# Minibinder variants against a RimI-like acetylase

The target is the ribosomal protein S18 acetylase RimI-like enzyme from Actinomycetes.

Target sequence: MTLLIRDGAPDDAEALTALLRRSRSVAMPWLASPHDEAATRWWMAHVVLAGQRVRVALDGGRVVGFAAVDGDWLAQLYVDPDHQGAGVGRALLDDAVRARPEGLSLRVFQRNIRARHFYEAAGFTLVDEDDGSRNEEREADCTYTWSPP

Starting binder: KFKKKKNRLKYLELYRPEFKSEEEFEKFMKLYDAFAEDYGEEWYEKNGGKFDEEEFVRYVYNLVKNGLR

Modelled complex:
Amino acid sequence: MTLLIRDGAPDDAEALTALLRRSRSVAMPWLASPHDEAATRWWMAHVVLAGQRVRVALDGGRVVGFAAVDGDWLAQLYVDPDHQGAGVGRALLDDAVRARPEGLSLRVFQRNIRARHFYEAAGFTLVDEDDGSRNEEREADCTYTWSPP
Amino acid sequence: KFKKKKNRLKYLELYRPEFKSEEEFEKFMKLYDAFAEDYGEEWYEKNGGKFDEEEFVRYVYNLVKNGLR
Repeated sequence: MTLLIRDGAPDDAEALTALLRRSRSVAMPWLASPHDEAATRWWMAHVVLAGQRVRVALDGGRVVGFAAVDGDWLAQLYVDPDHQGAGVGRALLDDAVRARPEGLSLRVFQRNIRARHFYEAAGFTLVDEDDGSRNEEREADCTYTWSPP
Repeated sequence: KFKKKKNRLKYLELYRPEFKSEEEFEKFMKLYDAFAEDYGEEWYEKNGGKFDEEEFVRYVYNLVKNGLR
């Protein structure tokens, strides 16, 4: 696999929306989806791509993952389920950490055990938990942070 | 045609405390207007031809502020 990471562009909106929705349904089948495809695509175009630092991972020209950094936060990190275990997620995470050498925070649902192990192995530390009463999905949440040595 | 929303500011103002600055709240209001322009009629139709403006503002607030994870 030859992995390329580049900046996201407005034309990526459809591919990133499809990847995000498929990745969420595979990784978190228990999670409520309160927003339909059209609303998610609008959000990808007008909020994520327009306002965040988006990096897209490609394998042979095909989008296989992306990350979005918003200020101090890793707001999004998704990998194509068919590319799990191939280092795409770690490459995107390392890219995000390099862009934020002073520190980076993220949230992940408590039930998403695979993602929690992934971040812990990458040196992120659990710093807060909440019961999910404040999120739309009503799922218990975790906050992780990475700080420079 | 989708009717204009006459209580827009009333319901948007309920969310002002959720933003750390005036600039962030104004950005949210601009994004709300853009979403309403693009998808207001679709949302209205998907909700059975009913429009609950408070519910619509909450829907857009959650999408813009919290996103997906």

All structures here are modeled, and every effect on binding is a prediction drawn from them, not a measurement.

## L63E

Under L63E, predicted affinity drops sharply. The binder's L63, in helix 3, rests against target H35, A39 and W43, whereas the glutamate variant finds no reliable binding pose. Burying a charge on this largely nonpolar patch is the likely cost. The starting design remains the baseline.

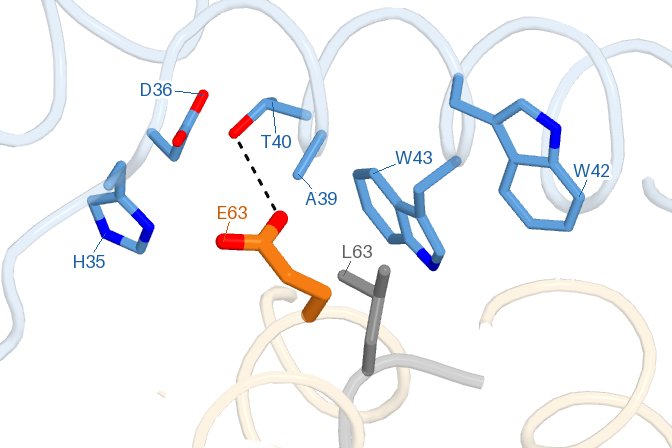
L63E near target H35, A39 and W43, with the old side chain in gray, the new one in orange and target residues in blue. Only one of the repeated predictions is pictured each time, with dashes for its possible hydrogen bonds; the text counts only contacts that most of the models share.

## D38N + L63A

The D38N + L63A pair greatly lowers predicted affinity and leaves the pose uncertain. In the baseline, the binder's D38 on helix 2 touches and hydrogen-bonds to target W42. Asparagine removes its charge, while alanine removes most of the leucine at 63. Either could be responsible, and neither is kept.

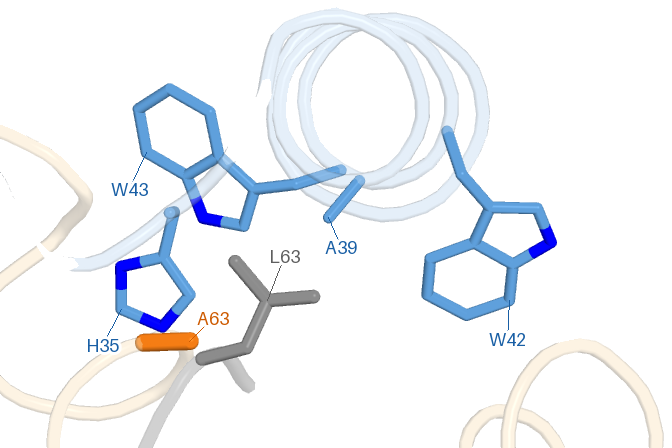
L63A with target H35, A39, W42 and W43.

## R69V

With R69V, the binder is predicted to bind about as strongly as the baseline. Its terminal arginine forms a salt bridge with target D141 and touches F109, but lies near the positive R107. Valine instead meets target A75, Q76 and L106 and pairs backbone to backbone with R107, while binder L68 loses several contacts. The tail seems to trade one arrangement for an equivalent one, and R69 stays.

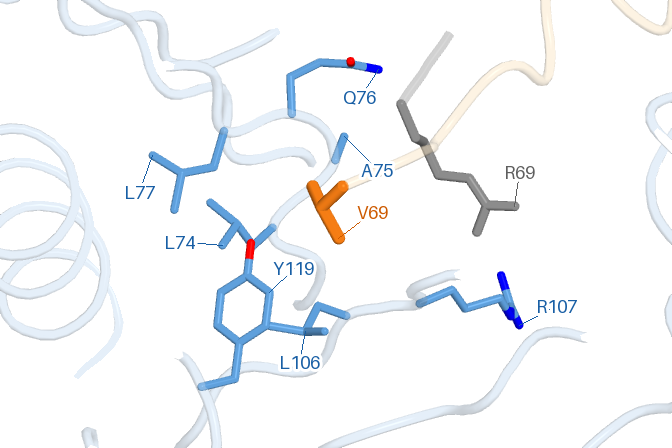
R69V near target A75, Q76, L106 and R107, with the old binder overlaid on the new pose.

## A34K

The A34K variant is predicted to bind better. Alanine on helix 2 only grazes target W42, whereas lysine lies against both W42 and H46, and binder L31 also gains contact with H46. Lysine's long hydrocarbon stem can cover aromatic rings while its charge stays in water, which may contribute. A34K enters the baseline.

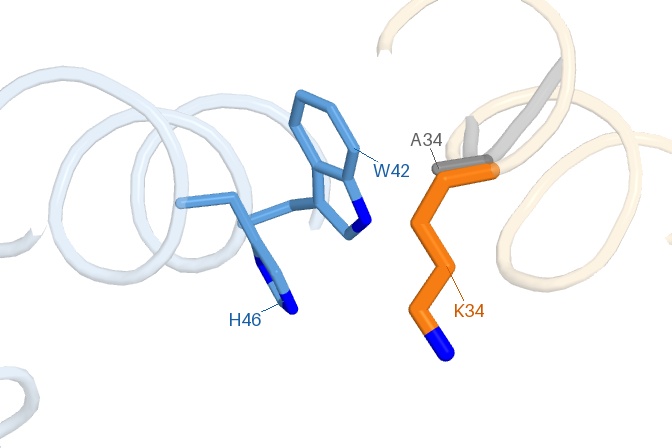
A34K beside target W42 and H46.

## F35P + L63H

Under F35P + L63H, computed affinity falls steeply, and no dependable pose emerges. The binder loses both the phenylalanine against target A39 and W42 and the leucine against H35, A39 and W43. Proline may also distort helix 2, and histidine is more polar than leucine. Their effects cannot be separated, and both are dropped.

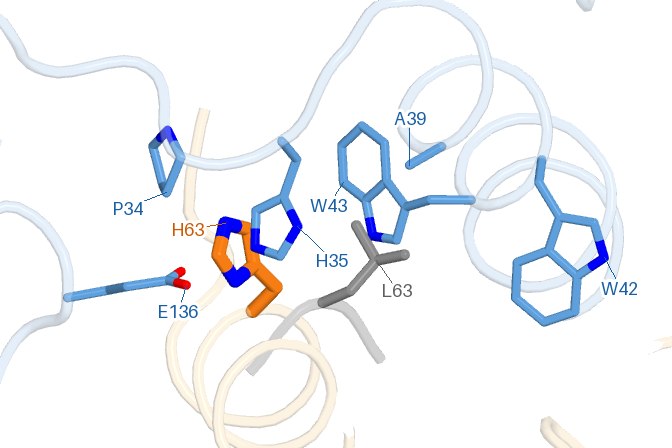
L63H near target H35, A39 and W43, with the variant overlaid on the earlier design's pose.

## N66R + G67S

Together, N66R + G67S leave predicted affinity about unchanged. In the binder's tail, N66 has no consistent partner. Arginine reaches target W43, hydrogen-bonds to T40 and makes a backbone hydrogen bond with Q76, though it approaches the positive R24. Serine touches target A75, where glycine only brushed W43. Binder L68 meanwhile loses its W43 and Q76 contacts, so the gains may largely replace what was already there. The baseline stands.

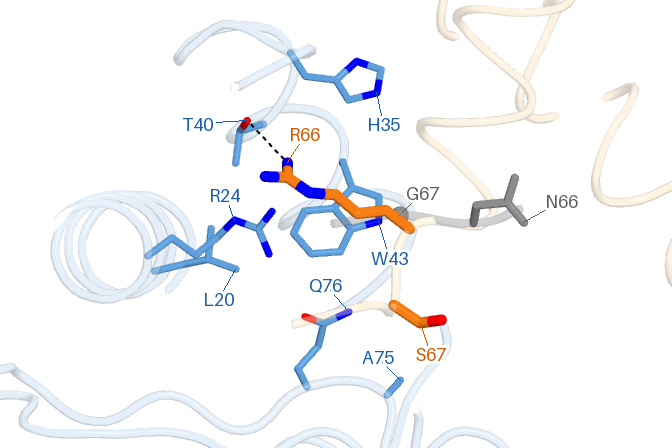
N66R + G67S among target R24, T40, W43, A75 and Q76.

## V60F

With V60F, the binder is predicted to bind more strongly than the baseline. Valine on helix 3 makes no lasting target contact, but phenylalanine reaches target W42, already bordered by binder helix 2. Binder Y39 also gains contact with target D36, although the tail loses backbone hydrogen bonds to R24 and Q76. Enclosing the tryptophan more fully plausibly outweighs those losses. The baseline now carries A34K + V60F.

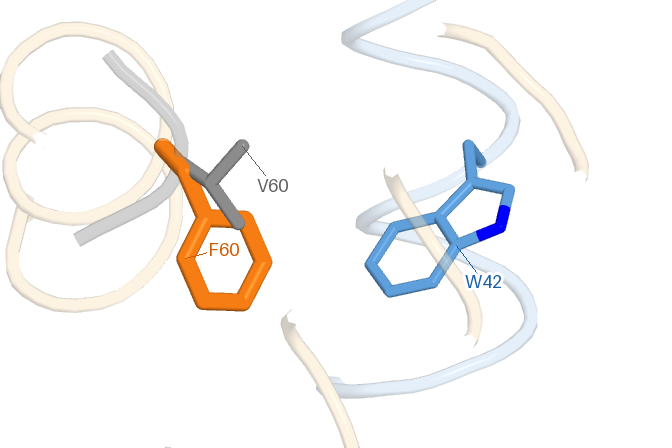
V60F beside target W42.

## N62Y

The N62Y variant binds about the same in the prediction. The binder's asparagine on helix 3 touches target E136, and tyrosine extends that contact to N135. Extra coverage of this polar loop apparently earns little, so N62 stays.

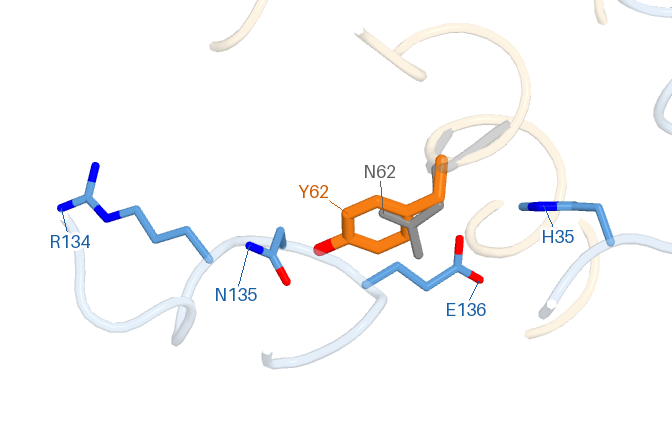
N62Y near target N135 and E136.

## V64I

Under V64I, predicted affinity hardly moves. Both side chains, late in binder helix 3, only skim target W43 and V47. Binder N66 picks up a contact with W43, but the added methylene itself seems to fill nothing useful. The swap is set aside.

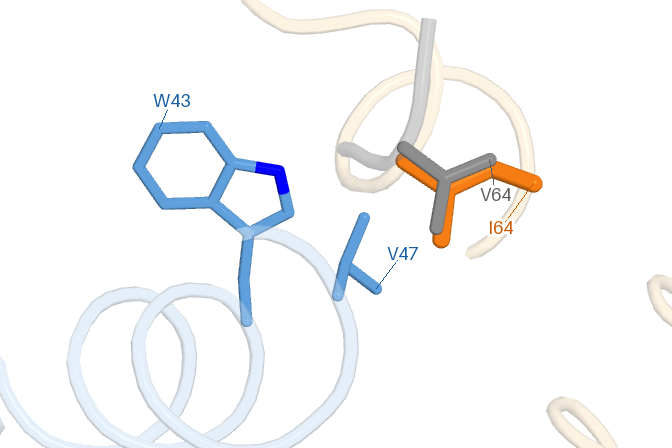
V64I near target W43 and V47.

## F35V

F35V lowers predicted affinity substantially. The binder's phenylalanine spans target A39 and W42, while valine reaches only W42, and binder Y39 loses contact with target D36. A small, branched side chain probably underfills this space and is also less comfortable in a helix. F35 stays.

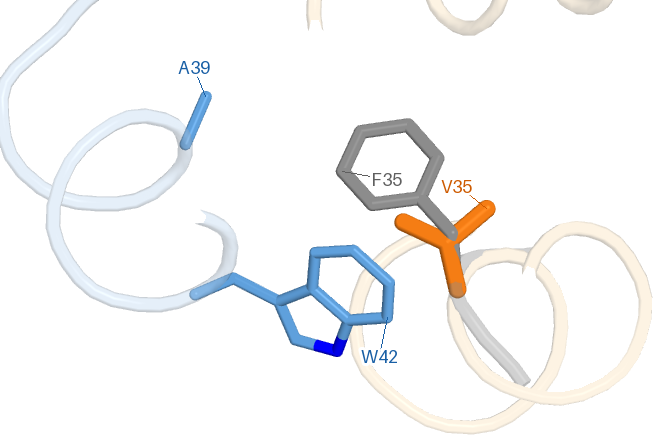
F35V with target A39 and W42.

## K34Y

With K34Y, the binder is predicted to bind more weakly than the baseline. Tyrosine barely reaches target W42 and gives up lysine's contact with H46, while binder F35 slips off target A39. The rigid ring may fit this spot poorly, even with aromatic partners nearby. Lysine is retained.

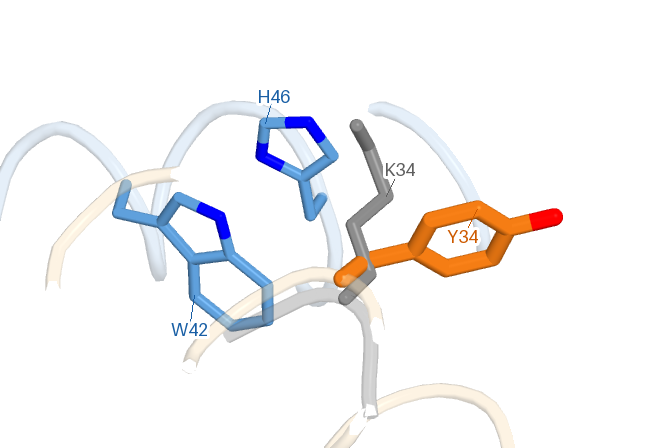
K34Y near target W42 and H46.

## Y59H + L63K

The Y59H + L63K variant is predicted to bind far worse and has no well-defined pose. The binder's Y59 and L63 sit a helical turn apart and jointly cover target H35 and A39. One swap shrinks the ring and the other brings in a charge. The result fits a need for nonpolar cover here, without showing which swap matters more. Both are discarded.

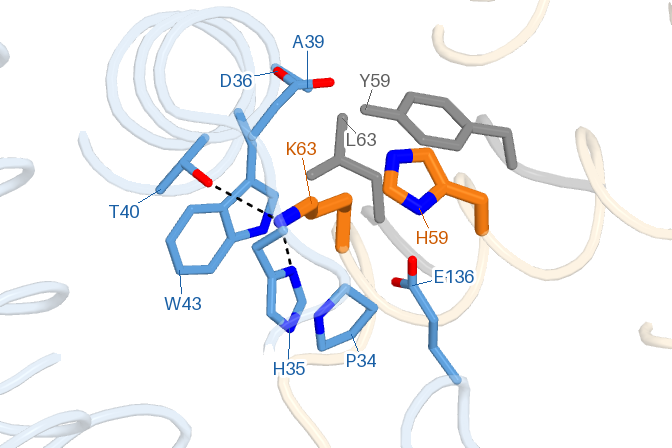
Y59H + L63K near target H35, A39 and W43.

## E42R

Under E42R, computed affinity stays roughly level. The binder's glutamate on helix 2 sits near the equally negative target D36. Arginine turns this into a salt bridge and touches target A38, while binder F35 loses target A39. A charge pair exposed to water often gains little, which may explain the result. E42 stays.

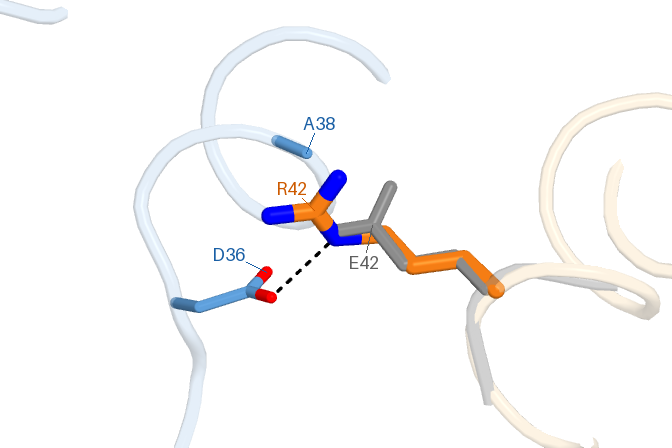
E42R beside target D36 and A38.

## N66R + R69H

N66R + R69H raises predicted affinity. The binder's R66 replaces faint contacts with the same bonds to target T40 and Q76 and contact with W43 seen earlier, still close to R24. H69 gives up the salt bridge to target D141 but escapes the repulsion from R107. It nestles against target Y78 and Y119, hydrogen-bonds to Y119, and pairs its backbone with those of R107 and F109. Binder L68 adds contacts with target R24, F109 and N135.

The tail appears better seated against the target's strands. N66R was neutral alongside G67S on an earlier baseline, but neither of the present swaps is tested alone, so the credit belongs to the pair. Both join the baseline.

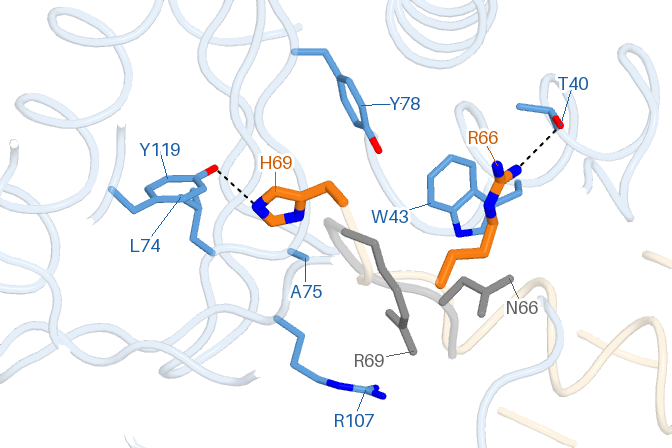
N66R + R69H among target T40, W43, Y78, R107 and Y119.

## N62Y + L63R

With N62Y + L63R, the binder is predicted to bind much more weakly than the baseline. Y62 keeps the contact with target E136. R63 loses leucine's contact with target A39 and takes up T40 and W43 interactions as binder R66 loses its own, so the arginines seem to compete. Since N62Y alone was neutral earlier, L63R is the likelier cause. Neither is kept.

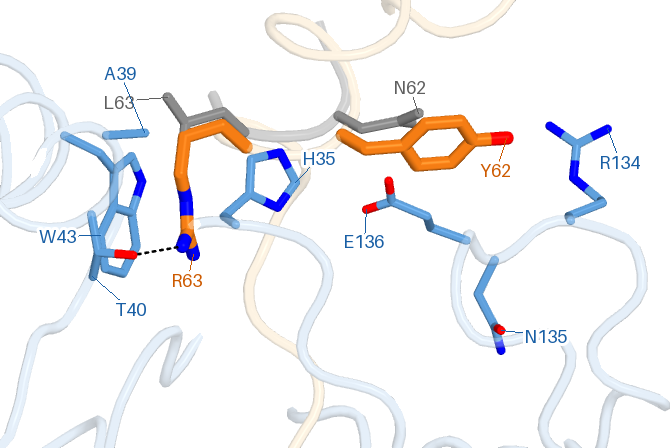
N62Y + L63R near target H35, A39, T40, W43 and E136.

## F35Y

The F35Y variant is predicted to bind worse. Tyrosine keeps the contact with target W42 but loses A39, and binder Y39 shifts toward W42, giving up target A38 and its hydrogen bond to D36. The site seems to lack room for even an added hydroxyl without disturbing its neighbors. Phenylalanine stays.

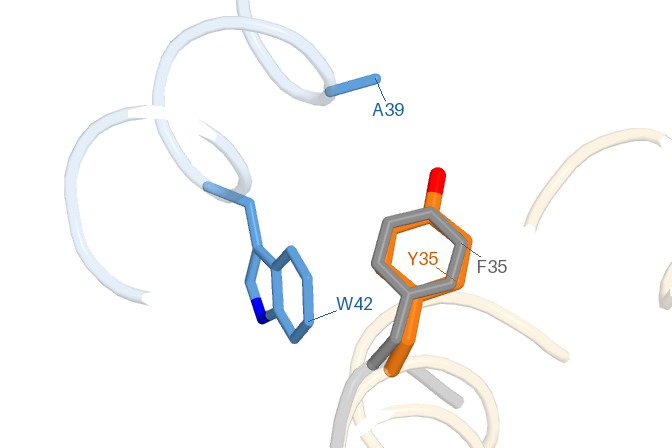
F35Y with target A39 and W42.

## K34N

Under K34N, predicted affinity holds about steady. Asparagine only grazes target W42 and loses H46, and binder F35 again leaves target A39. K34Y shows the same losses with a weaker prediction, so contacts do not explain the difference, and lysine's reach cannot be essential. K34 remains in the baseline.

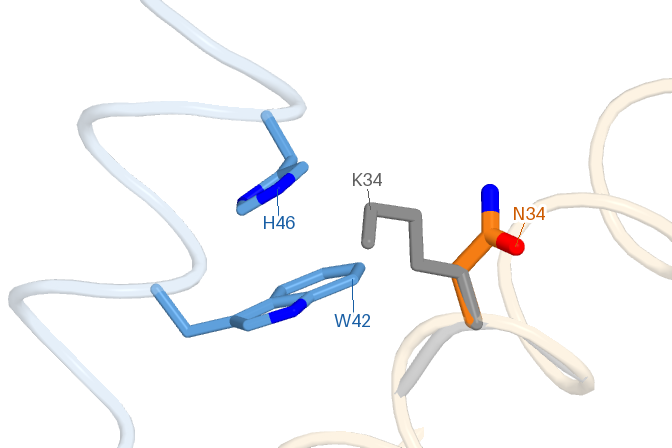
K34N near target W42 and H46.

## F35K + E42F

F35K + E42F cuts predicted affinity heavily. K35 still touches target W42 and hydrogen-bonds to the backbone of H46, but loses A39, while F42 scarcely meets target A38. Binder L31 and K34 both come off W42, and binder K20 forms a salt bridge with target D72, suggesting a shifted pose. Losing F35 is a plausible cause given the single swaps there, though E42F may contribute. Both are dropped.

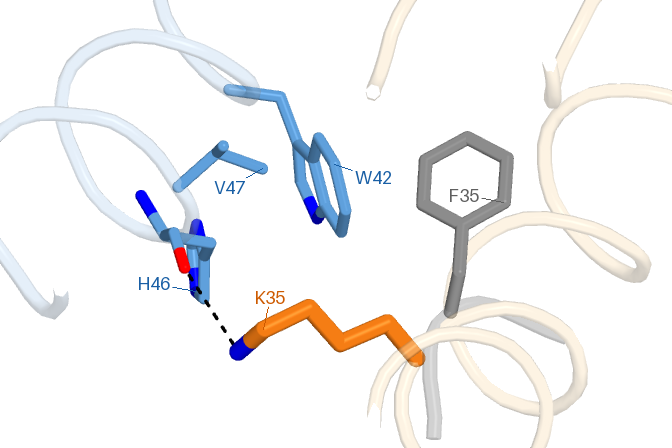
F35K near target W42, H46 and V47, with the old binder overlaid on the new pose.

## L68W

With L68W, the binder is expected to bind about as strongly as the baseline. Its leucine lies among target R107, V108, F109, N135 and D141. Tryptophan exchanges V108 for R134 and adds a hydrogen bond to D141, keeping the backbone bond with R24. The site appears to accept more bulk without rewarding it, so L68 stays.

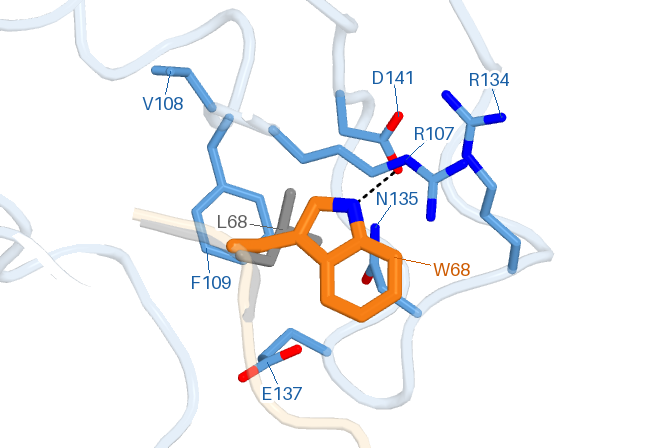
L68W among target R107, V108, F109, R134, N135 and D141.

## The resulting design

The best design carries A34K + V60F + N66R + R69H. It is predicted to bind far better than the starting binder, with a confidently modeled interface.

Final binder: KFKKKKNRLKYLELYRPEFKSEEEFEKFMKLYDKFAEDYGEEWYEKNGGKFDEEEFVRYFYNLVKRGLH

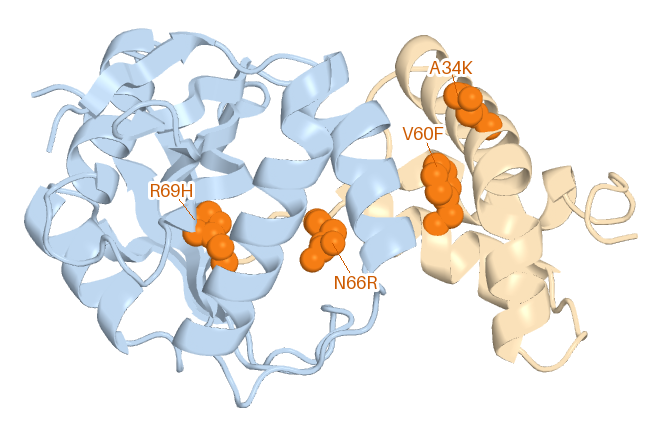
The final complex, with the target in pale blue, the binder in pale orange and the side chains that differ from the start as orange spheres.

## What this target wants from a binder

The predictions favor close, nonpolar cover of the target helix bearing A39, W42 and W43. Binder F35 and L63 appear to anchor it, and every variant that replaces either fares worse. Position 35 prefers phenylalanine to both valine and tyrosine. Position 63 favors leucine, although only glutamate is tested there alone. Phenylalanine at 60 improves the cover of target W42, which binder L31, K34 and D38 also border. At 34, lysine beats alanine and tyrosine, but asparagine does about as well.

Binder Y39 and Y59 flank this core, and binder K46 pairs with target D36, though none is tested by a single swap. In the tail, the predictions favor R66 and H69 together, with arginine reaching target T40 and W43, and histidine sitting against Y78 and Y119 with its backbone paired to the target's strand. Leucine or tryptophan serves at 68.

The main things to avoid are charge at binder position 63 and changes in size or polarity at 35. Extra bulk at 62, 64 or 68 and a new salt bridge from 42 bring no clear predicted gain.